# What a nanobody needs to hold an Aquimarina lipocalin-like protein

The target is a lipocalin-like domain-containing protein from Aquimarina, possibly one domain of it: MRIIALMLVLNIFGVLNAQNQTTKKEVLSIFKETLVKSRNFVPEATNEWFFDNTNNDYSKKDTIILNSARSFKRDYCKIINWSFYSNNKFVLEKTDECNEPPTKLVSKNKDSINIKIKELNNATYLNLYNIKGLFETYRILSLKTNKTSDQDNTFDYTLKLLRIE

The starting nanobody, numbered sequentially along its chain: QVQLQESGGGLVQAGGSLRLSCAASGRTSNINSMGWFRQAPGKEREFVAAVFVSDGSTYNADSVKGRFTISRDNAKNTVSLQMNSLKPEDTAVYYCAALVDDDDTDYAEFYWGQGTQVTVSS

Co-folded model of the target and the binder:
Amino acid sequence: MRIIALMLVLNIFGVLNAQNQTTKKEVLSIFKETLVKSRNFVPEATNEWFFDNTNNDYSKKDTIILNSARSFKRDYCKIINWSFYSNNKFVLEKTDECNEPPTKLVSKNKDSINIKIKELNNATYLNLYNIKGLFETYRILSLKTNKTSDQDNTFDYTLKLLRIE
Amino acid sequence: QVQLQESGGGLVQAGGSLRLSCAASGRTSNINSMGWFRQAPGKEREFVAAVFVSDGSTYNADSVKGRFTISRDNAKNTVSLQMNSLKPEDTAVYYCAALVDDDDTDYAEFYWGQGTQVTVSS
């Protein structure tokens, strides 16, 4: 009886914790881990967040999947990046490396994107601001963390976002 | 448009030094940053170093930290890359790059030079 009750309590906590929203603190920590070395240049290391832009549909998709992956080989050559230079600021980059030399567009320094994170009703939202104000809101659907190397404690991240008008 | 012209490449012994230079011409008033990339045979183009025009801050790839120094000299829109303690793995074509604000869009665009060969022999 008491063992069954304790197991139910642990399962309820486990289920609630597993279904709990990705926290603001967790998101900021991971953004800080994935800072780029140069705001306007792609460094050799994969500190950026990648969206597969093969269909040129970044701005039209309701669900955005961003990967910060050191260990995964990309099989696409049209890319949108979120390139963080602080834990709440990034530049948007659009790259076509299907041919040499690659073409690359970067959001202007004056139009860099600031993120404000809001926790509301068991959900976490990213509010994106440029100099004109709030222009995009995302709800975080998931943030997955995968360890890629035990030797140097290296991780890959997948961030799944739902675009909210 | 912006045109970029590299100079200073060549053959050097391991442990030696080279200084690359890059001059920008054309519509240079909108350049916000300049830098260097390199490409070894069979590899993708990789970042080496960059300098921001606005505040002079610099960034280096980890593979070249402590050995390479990027600087922007007093000649308008010219950058240099001082490469010291060169290793055979630094052998590549080095490309100058400029990031240029487009007044008509919310984007800046990269412009590339033609590249200059650096060969480091053992």

Every structure and every outcome below is computed, with binding judged from the modelled interface, and none of it has been measured.

## 1. N32E

The N32E variant, set against the starting nanobody (the first parent sequence), is predicted to be a stronger binder of the target. Residue 32 sits in CDR1, where N32 only grazes target N40. E32 instead hydrogen-bonds to target N109. Elsewhere, binder D101 gains a salt bridge with target K108, while F52 loses its packing on target R39 and D106 its backbone pairing with K108. The likely benefit is that a longer, charged side chain finds a polar partner that N32 lacked. E32 is carried forward.

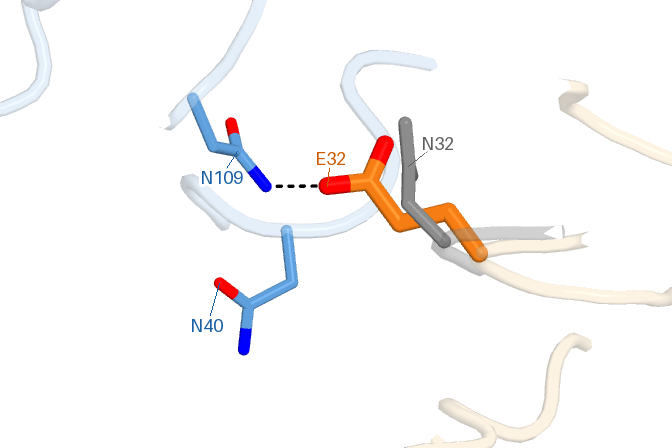
N32E in close-up, with the old side chain in gray, the new one in orange, and target residues N40 and N109 in blue. The close-ups each come from a single predicted structure, whose polar contacts are dashed; some don't hold up in repeat predictions, and the text doesn't count them.

## 2. M34Y + A108D + E109Y

The affinity predicted for M34Y + A108D + E109Y trails that of the parent sequence by a wide margin. M34, in CDR1, brushes target F41. In CDR3, A108 pairs backbone to backbone with target V106, and E109 packs against target L105. The model cannot place the triple variant reliably, so its new contacts can't be read. One plausible problem is D108, a short, charged side chain that offers little to nonpolar V106, but the three swaps came together and none can be singled out. The parent sequence stays as it was.

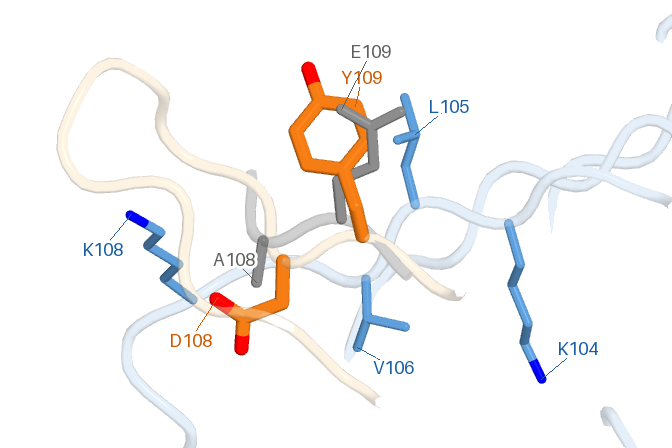
A108D and E109Y beside target residues K104, L105, V106 and K108.

## 3. Y107W + A108M + E109Q

Here is the predicted call for Y107W + A108M + E109Q: binding is up. All three positions lie in CDR3. Y107 rests on target L105 and V106; W107 covers those and also reaches L92, K94 and S107. M108 keeps the backbone pairing with V106 and adds side-chain packing on V106 and K108. Q109 stays against L105, as E109 did. There is a cost, since binder F37, F47 and F110 all let go of target F41, although F47 picks up target V42 and E44. The gain probably comes from larger side chains covering more of the target's nonpolar surface, though the shares of the three swaps can't be separated. All three join the parent sequence.

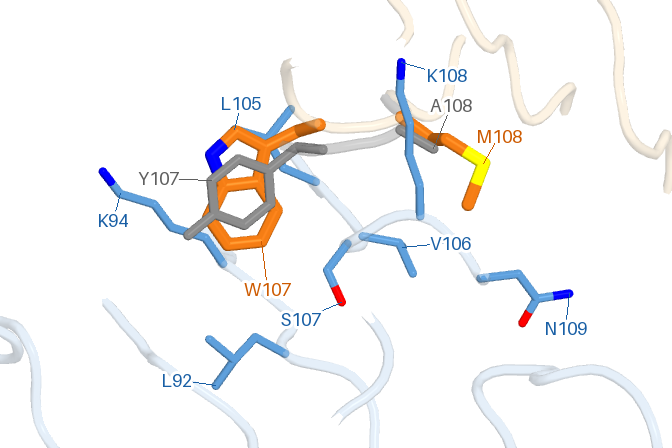
Y107W and A108M beside target residues L92, K94, L105, V106, S107, K108 and N109.

## 4. D103Y + F110E

Variant D103Y + F110E behaves, in the predictions, as a badly compromised binder. Both residues are in CDR3. D103 makes only slight contact with target K108, but F110 is busy: it packs on target P43, K104 and V106 and pairs backbone to backbone with K104. The variant has no dependable modelled pose. E110 could in principle attract K104, yet it gives up the aromatic ring that covers V106, which may be the greater loss. D103Y could also contribute. Neither swap is kept.

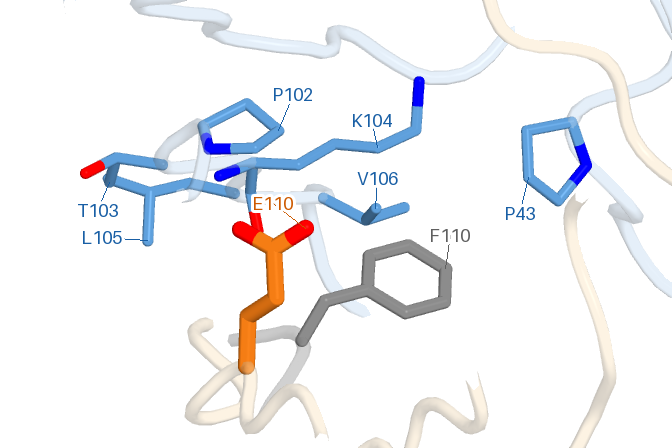
F110E, laid onto the earlier design's pose, beside target residues P43, P102, T103, K104, L105 and V106.

## 5. Y59H + T105L

The Y59H + T105L variant, set against the parent sequence, is predicted to be a stronger binder of the target. Y59, in CDR2, packs on target V42, and H59 has no lasting contact in its place. T105, in CDR3, lies just within reach of target K108; L105 makes a hydrogen bond to K108 through its own backbone. That bond may outweigh the contact lost at 59. It does not depend on leucine's side chain, however, and the starting nanobody made it with T105, so the explanation is only partial. Both swaps are carried forward.

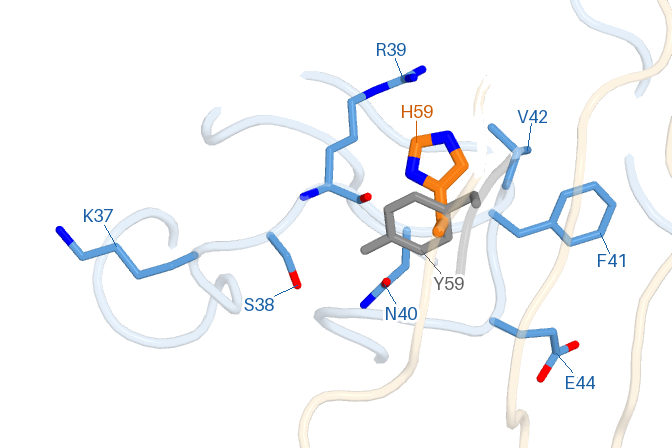
Y59H beside target residues K37, S38, R39, N40, F41, V42 and E44.

## 6. L105I + F110R

The affinity predicted for L105I + F110R falls far short of the parent sequence's. L105 gives its backbone hydrogen bond to target K108, and F110 packs on target K104 and V106 while pairing with K104 through the backbone. Once both are swapped, the modelled pose can't be trusted. R110, like E110 before it, replaces an aromatic ring with a charged chain, and losing that ring over V106 is a reasonable suspect. L105I was tested only alongside it, so its own effect is unknown. The parent sequence is unchanged.

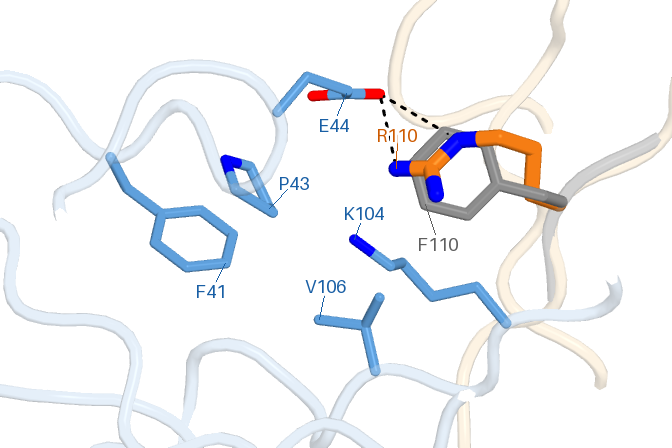
F110R beside target residues F41, P43, E44, K104 and V106.

## 7. H59D + W107T

Here is the predicted call for H59D + W107T: binding is sharply down. H59, in CDR2, has no lasting target contact to lose. W107, in CDR3, packs on target L92, L105, V106 and S107. No convincing pose emerges for the variant. Threonine is far smaller than tryptophan and cannot cover the same area, which probably matters here, though H59D may add to the damage. Both swaps are dropped.

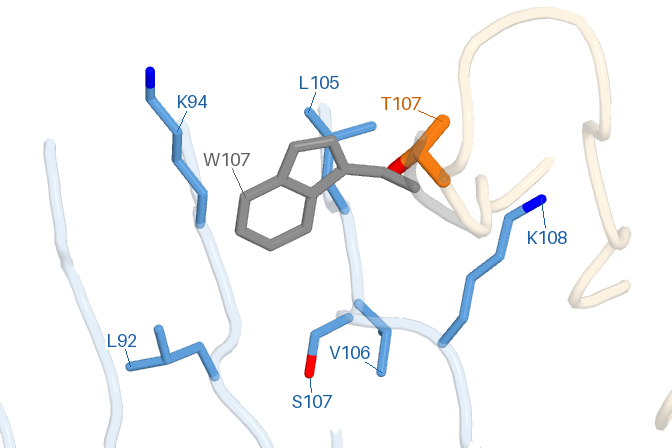
W107T, laid onto the earlier design's pose, beside target residues L92, K94, L105, V106, S107 and K108.

## 8. S33I + Q109H + F110K

Variant S33I + Q109H + F110K behaves, in the predictions, as a severely compromised binder. S33, in CDR1, has no steady partner on the target. In CDR3, Q109 packs on target L105, and F110 holds target K104 and V106. The variant's placement is too uncertain to read. K110 again removes the aromatic ring, the feature also missing from E110 and R110, so that loss is a fair inference, with the other two swaps still possible contributors. The parent sequence stands.

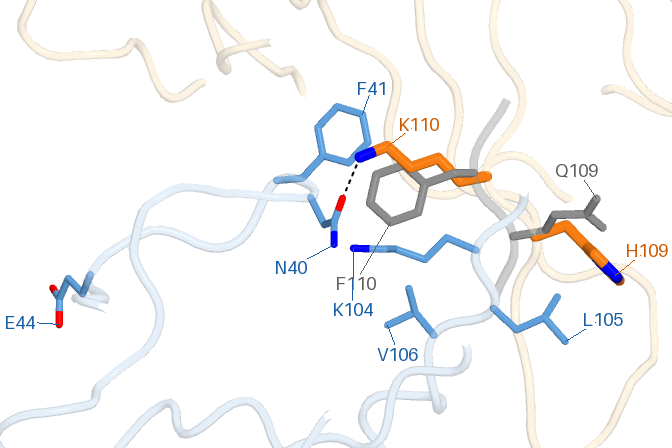
F110K and Q109H beside target residues N40, F41, E44, K104, L105 and V106.

## 9. E32F + W107G + Q109M

The E32F + W107G + Q109M variant, set against the parent sequence, is predicted to be a much weaker binder of the target. E32 by now only skims target N109, W107 covers target L92, L105, V106 and S107, and Q109 packs on L105. The model settles on no reliable pose. Glycine has no side chain at all, so W107G strips away the broad aromatic surface, a likely cause that the two companion swaps keep from being certain. Nothing is carried forward.

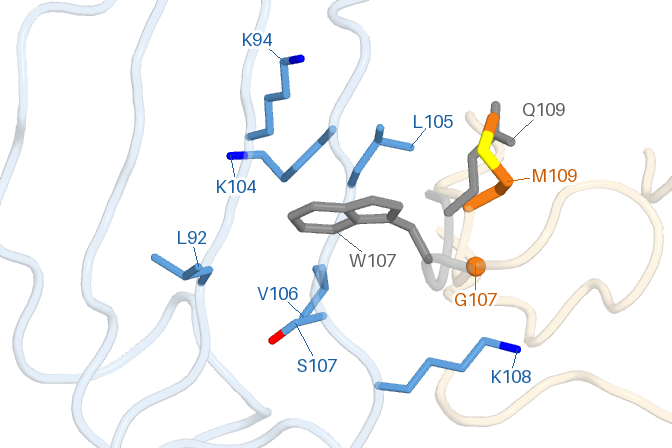
W107G and Q109M, laid onto the earlier design's pose, beside target residues L92, K94, K104, L105, V106, S107 and K108.

## 10. Q109Y

The affinity predicted for Q109Y trails that of the parent sequence. This swap stands alone, so the drop belongs to it. Y109 still packs on target L105, as Q109 does. Around it, H59 gains target S38, D62 forms a salt bridge with target K37, and D104 makes a backbone hydrogen bond to target K108 while L105 loses its own. On balance these contacts do not explain the decline. The parent sequence keeps Q109.

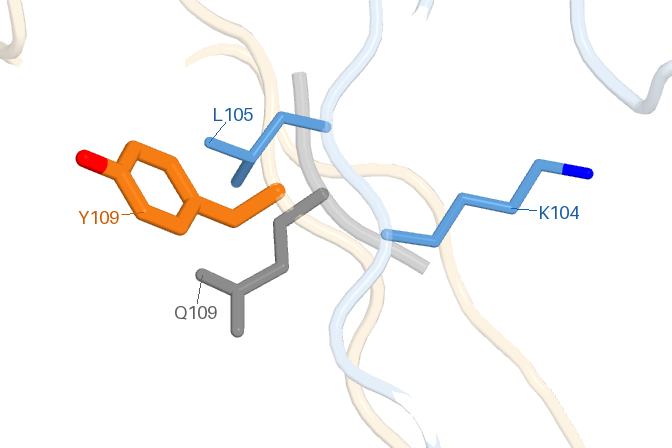
Q109Y beside target residues K104 and L105.

## 11. A50D + D103S + Q109L

Here is the predicted call for A50D + D103S + Q109L: binding is far down. A50, in CDR2, has no steady target contact, and D50 comes only marginally close to target F41 and V42. S103 touches target K108 as lightly as D103 did, and L109 still packs on target L105. F47 loses its packing on target E44. A charged D50 beside nonpolar F41 and V42 is one possible fault, but the visible changes are small for so large a drop. All three swaps are discarded.

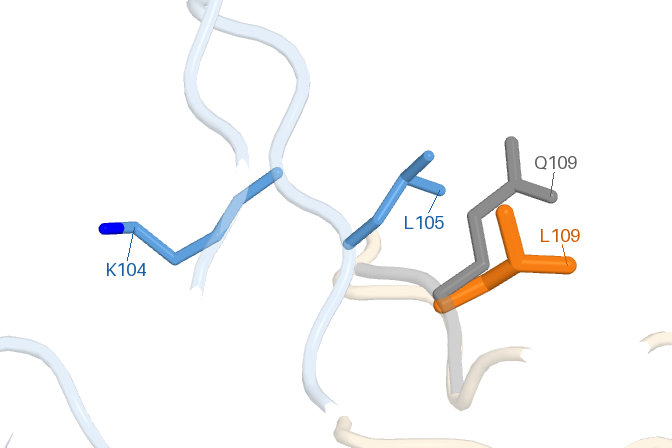
Q109L beside target residues K104 and L105.

## 12. F52L + D102Y

Variant F52L + D102Y behaves, in the predictions, as a binder about equivalent to the parent sequence. F52, in CDR2, packs on target V42, while L52 shifts to target N40. In CDR3, residue 102 gives a backbone hydrogen bond to target K108 with either side chain. Because the backbone makes that bond, it can plausibly survive the change from aspartate to tyrosine. With no gain, the parent sequence is retained.

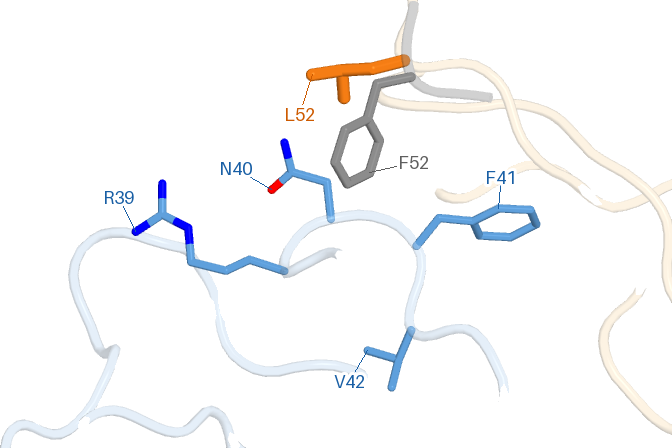
F52L beside target residues R39, N40, F41 and V42.

## 13. F52L + D106P

The F52L + D106P variant, set against the parent sequence, is predicted to be a roughly equivalent binder of the target. This time L52 gives up V42 for faint contact with target S38 and F41, and H59 picks up packing on S38. D106, in CDR3, lies near both target K108 and target D111, and P106 stays just as loosely placed. With one attractive and one repulsive neighbor, the aspartate's charge may have been worth little. Neither swap is adopted.

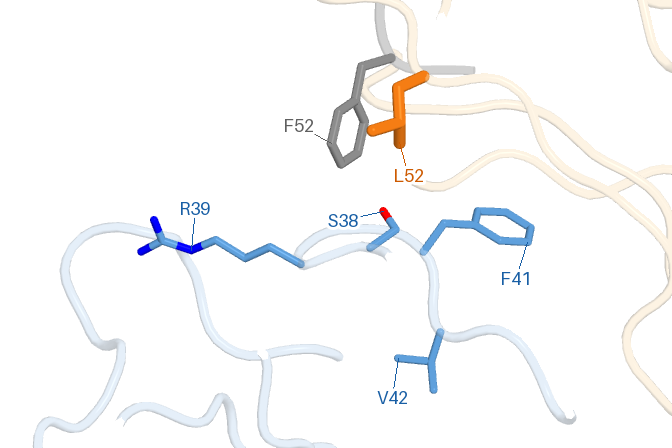
F52L beside target residues S38, R39, F41 and V42.

## 14. L99M + D101Y + D103T

The affinity predicted for L99M + D101Y + D103T trails that of the parent sequence by a large margin. All three are CDR3 positions. L99 lightly touches target F41 and V106, D103 lightly touches target K108, and D101 both packs on K108 and forms a salt bridge with it. The variant's pose is not dependable. Tyrosine lacks the negative charge that the salt bridge needs, so D101Y is a natural suspect, though not an isolated one. The parent sequence remains.

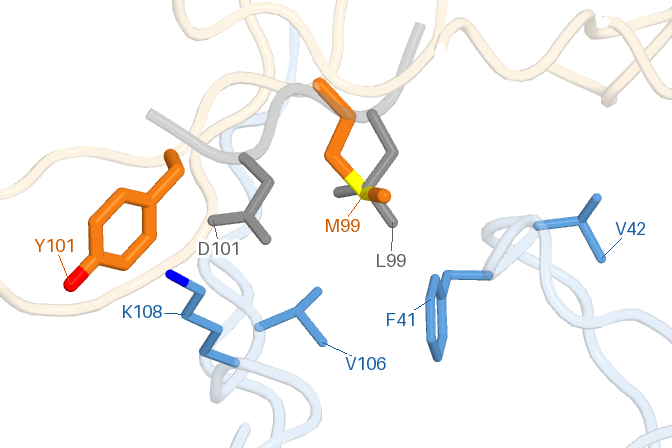
D101Y and L99M beside target residues F41, V42, V106 and K108.

## 15. H59Y + L105T + M108R

Here is the predicted call for H59Y + L105T + M108R: binding is about flat. Y59 packs on target S38 and R39, where H59 held nothing. T105 keeps the backbone hydrogen bond to target K108. R108 retains M108's backbone pairing with target V106 and its packing on V106 and K108, then adds side-chain hydrogen bonds to the backbone of target S107 and to N109. D62 also gains a salt bridge with target K37. The contacts do not show why so many additions bring no benefit; R108's positive charge near K108 may offset some of them. The swaps are not taken up.

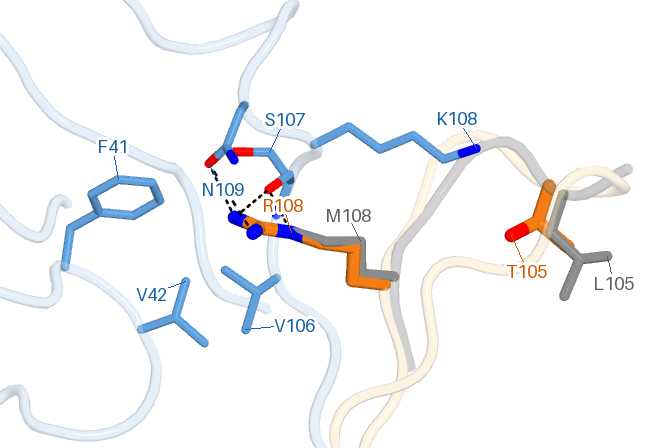
M108R and L105T beside target residues F41, V42, V106, S107, K108 and N109.

## The best design

The best design is the parent sequence set in round 5, carrying N32E, Y59H, T105L, Y107W, A108M and E109Q. It is predicted to bind far better than the starting nanobody, with moderate confidence in its modelled interface: QVQLQESGGGLVQAGGSLRLSCAASGRTSNIESMGWFRQAPGKEREFVAAVFVSDGSTHNADSVKGRFTISRDNAKNTVSLQMNSLKPEDTAVYYCAALVDDDDLDWMQFYWGQGTQVTVSS

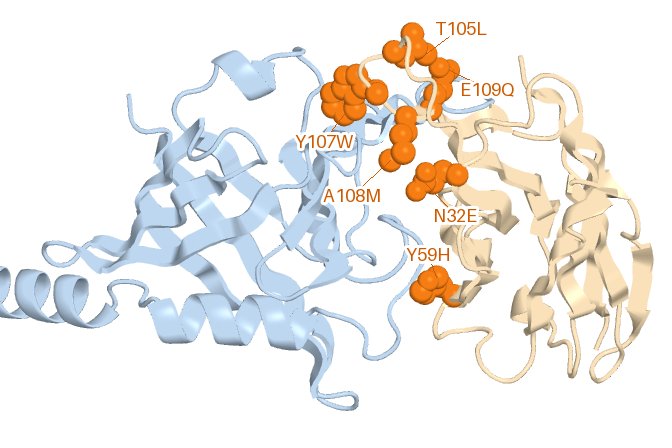
The whole final complex, with the target in pale blue, the binder in pale orange, and the side chains that differ from the start as orange spheres.

## What this target wants from a binder

The predictions favor a CDR3 that lays nonpolar bulk along the target's L92, L105 and V106. Position 107 suits a broad aromatic, ideally tryptophan; the small residues T and G appear only in rounds that fall sharply. Position 110 favors phenylalanine, as E, R and K all sit in failing combinations. Position 108 accepts a long side chain, M or R, while short, charged D appears in a failing set.

Target K108 calls for an acid at 101 and backbone hydrogen bonds from 102 and 105. Those two side chains look freer: Y is tolerated at 102, and both T and L serve at 105.

At 109, glutamine is the safest choice. Tyrosine alone lowers predicted binding, and H, M and L occur only in losing groups. At 32, glutamate improves on asparagine by itself.

Positions 52 and 106 seem forgiving, since F52L and D106P cost nothing noticeable together. At 50, it is prudent to keep the small alanine, although A50D was never tested alone. In the framework, R45 bridges target E100 and W112 packs on target P102; neither was varied, so keeping them is a precaution rather than a tested lesson.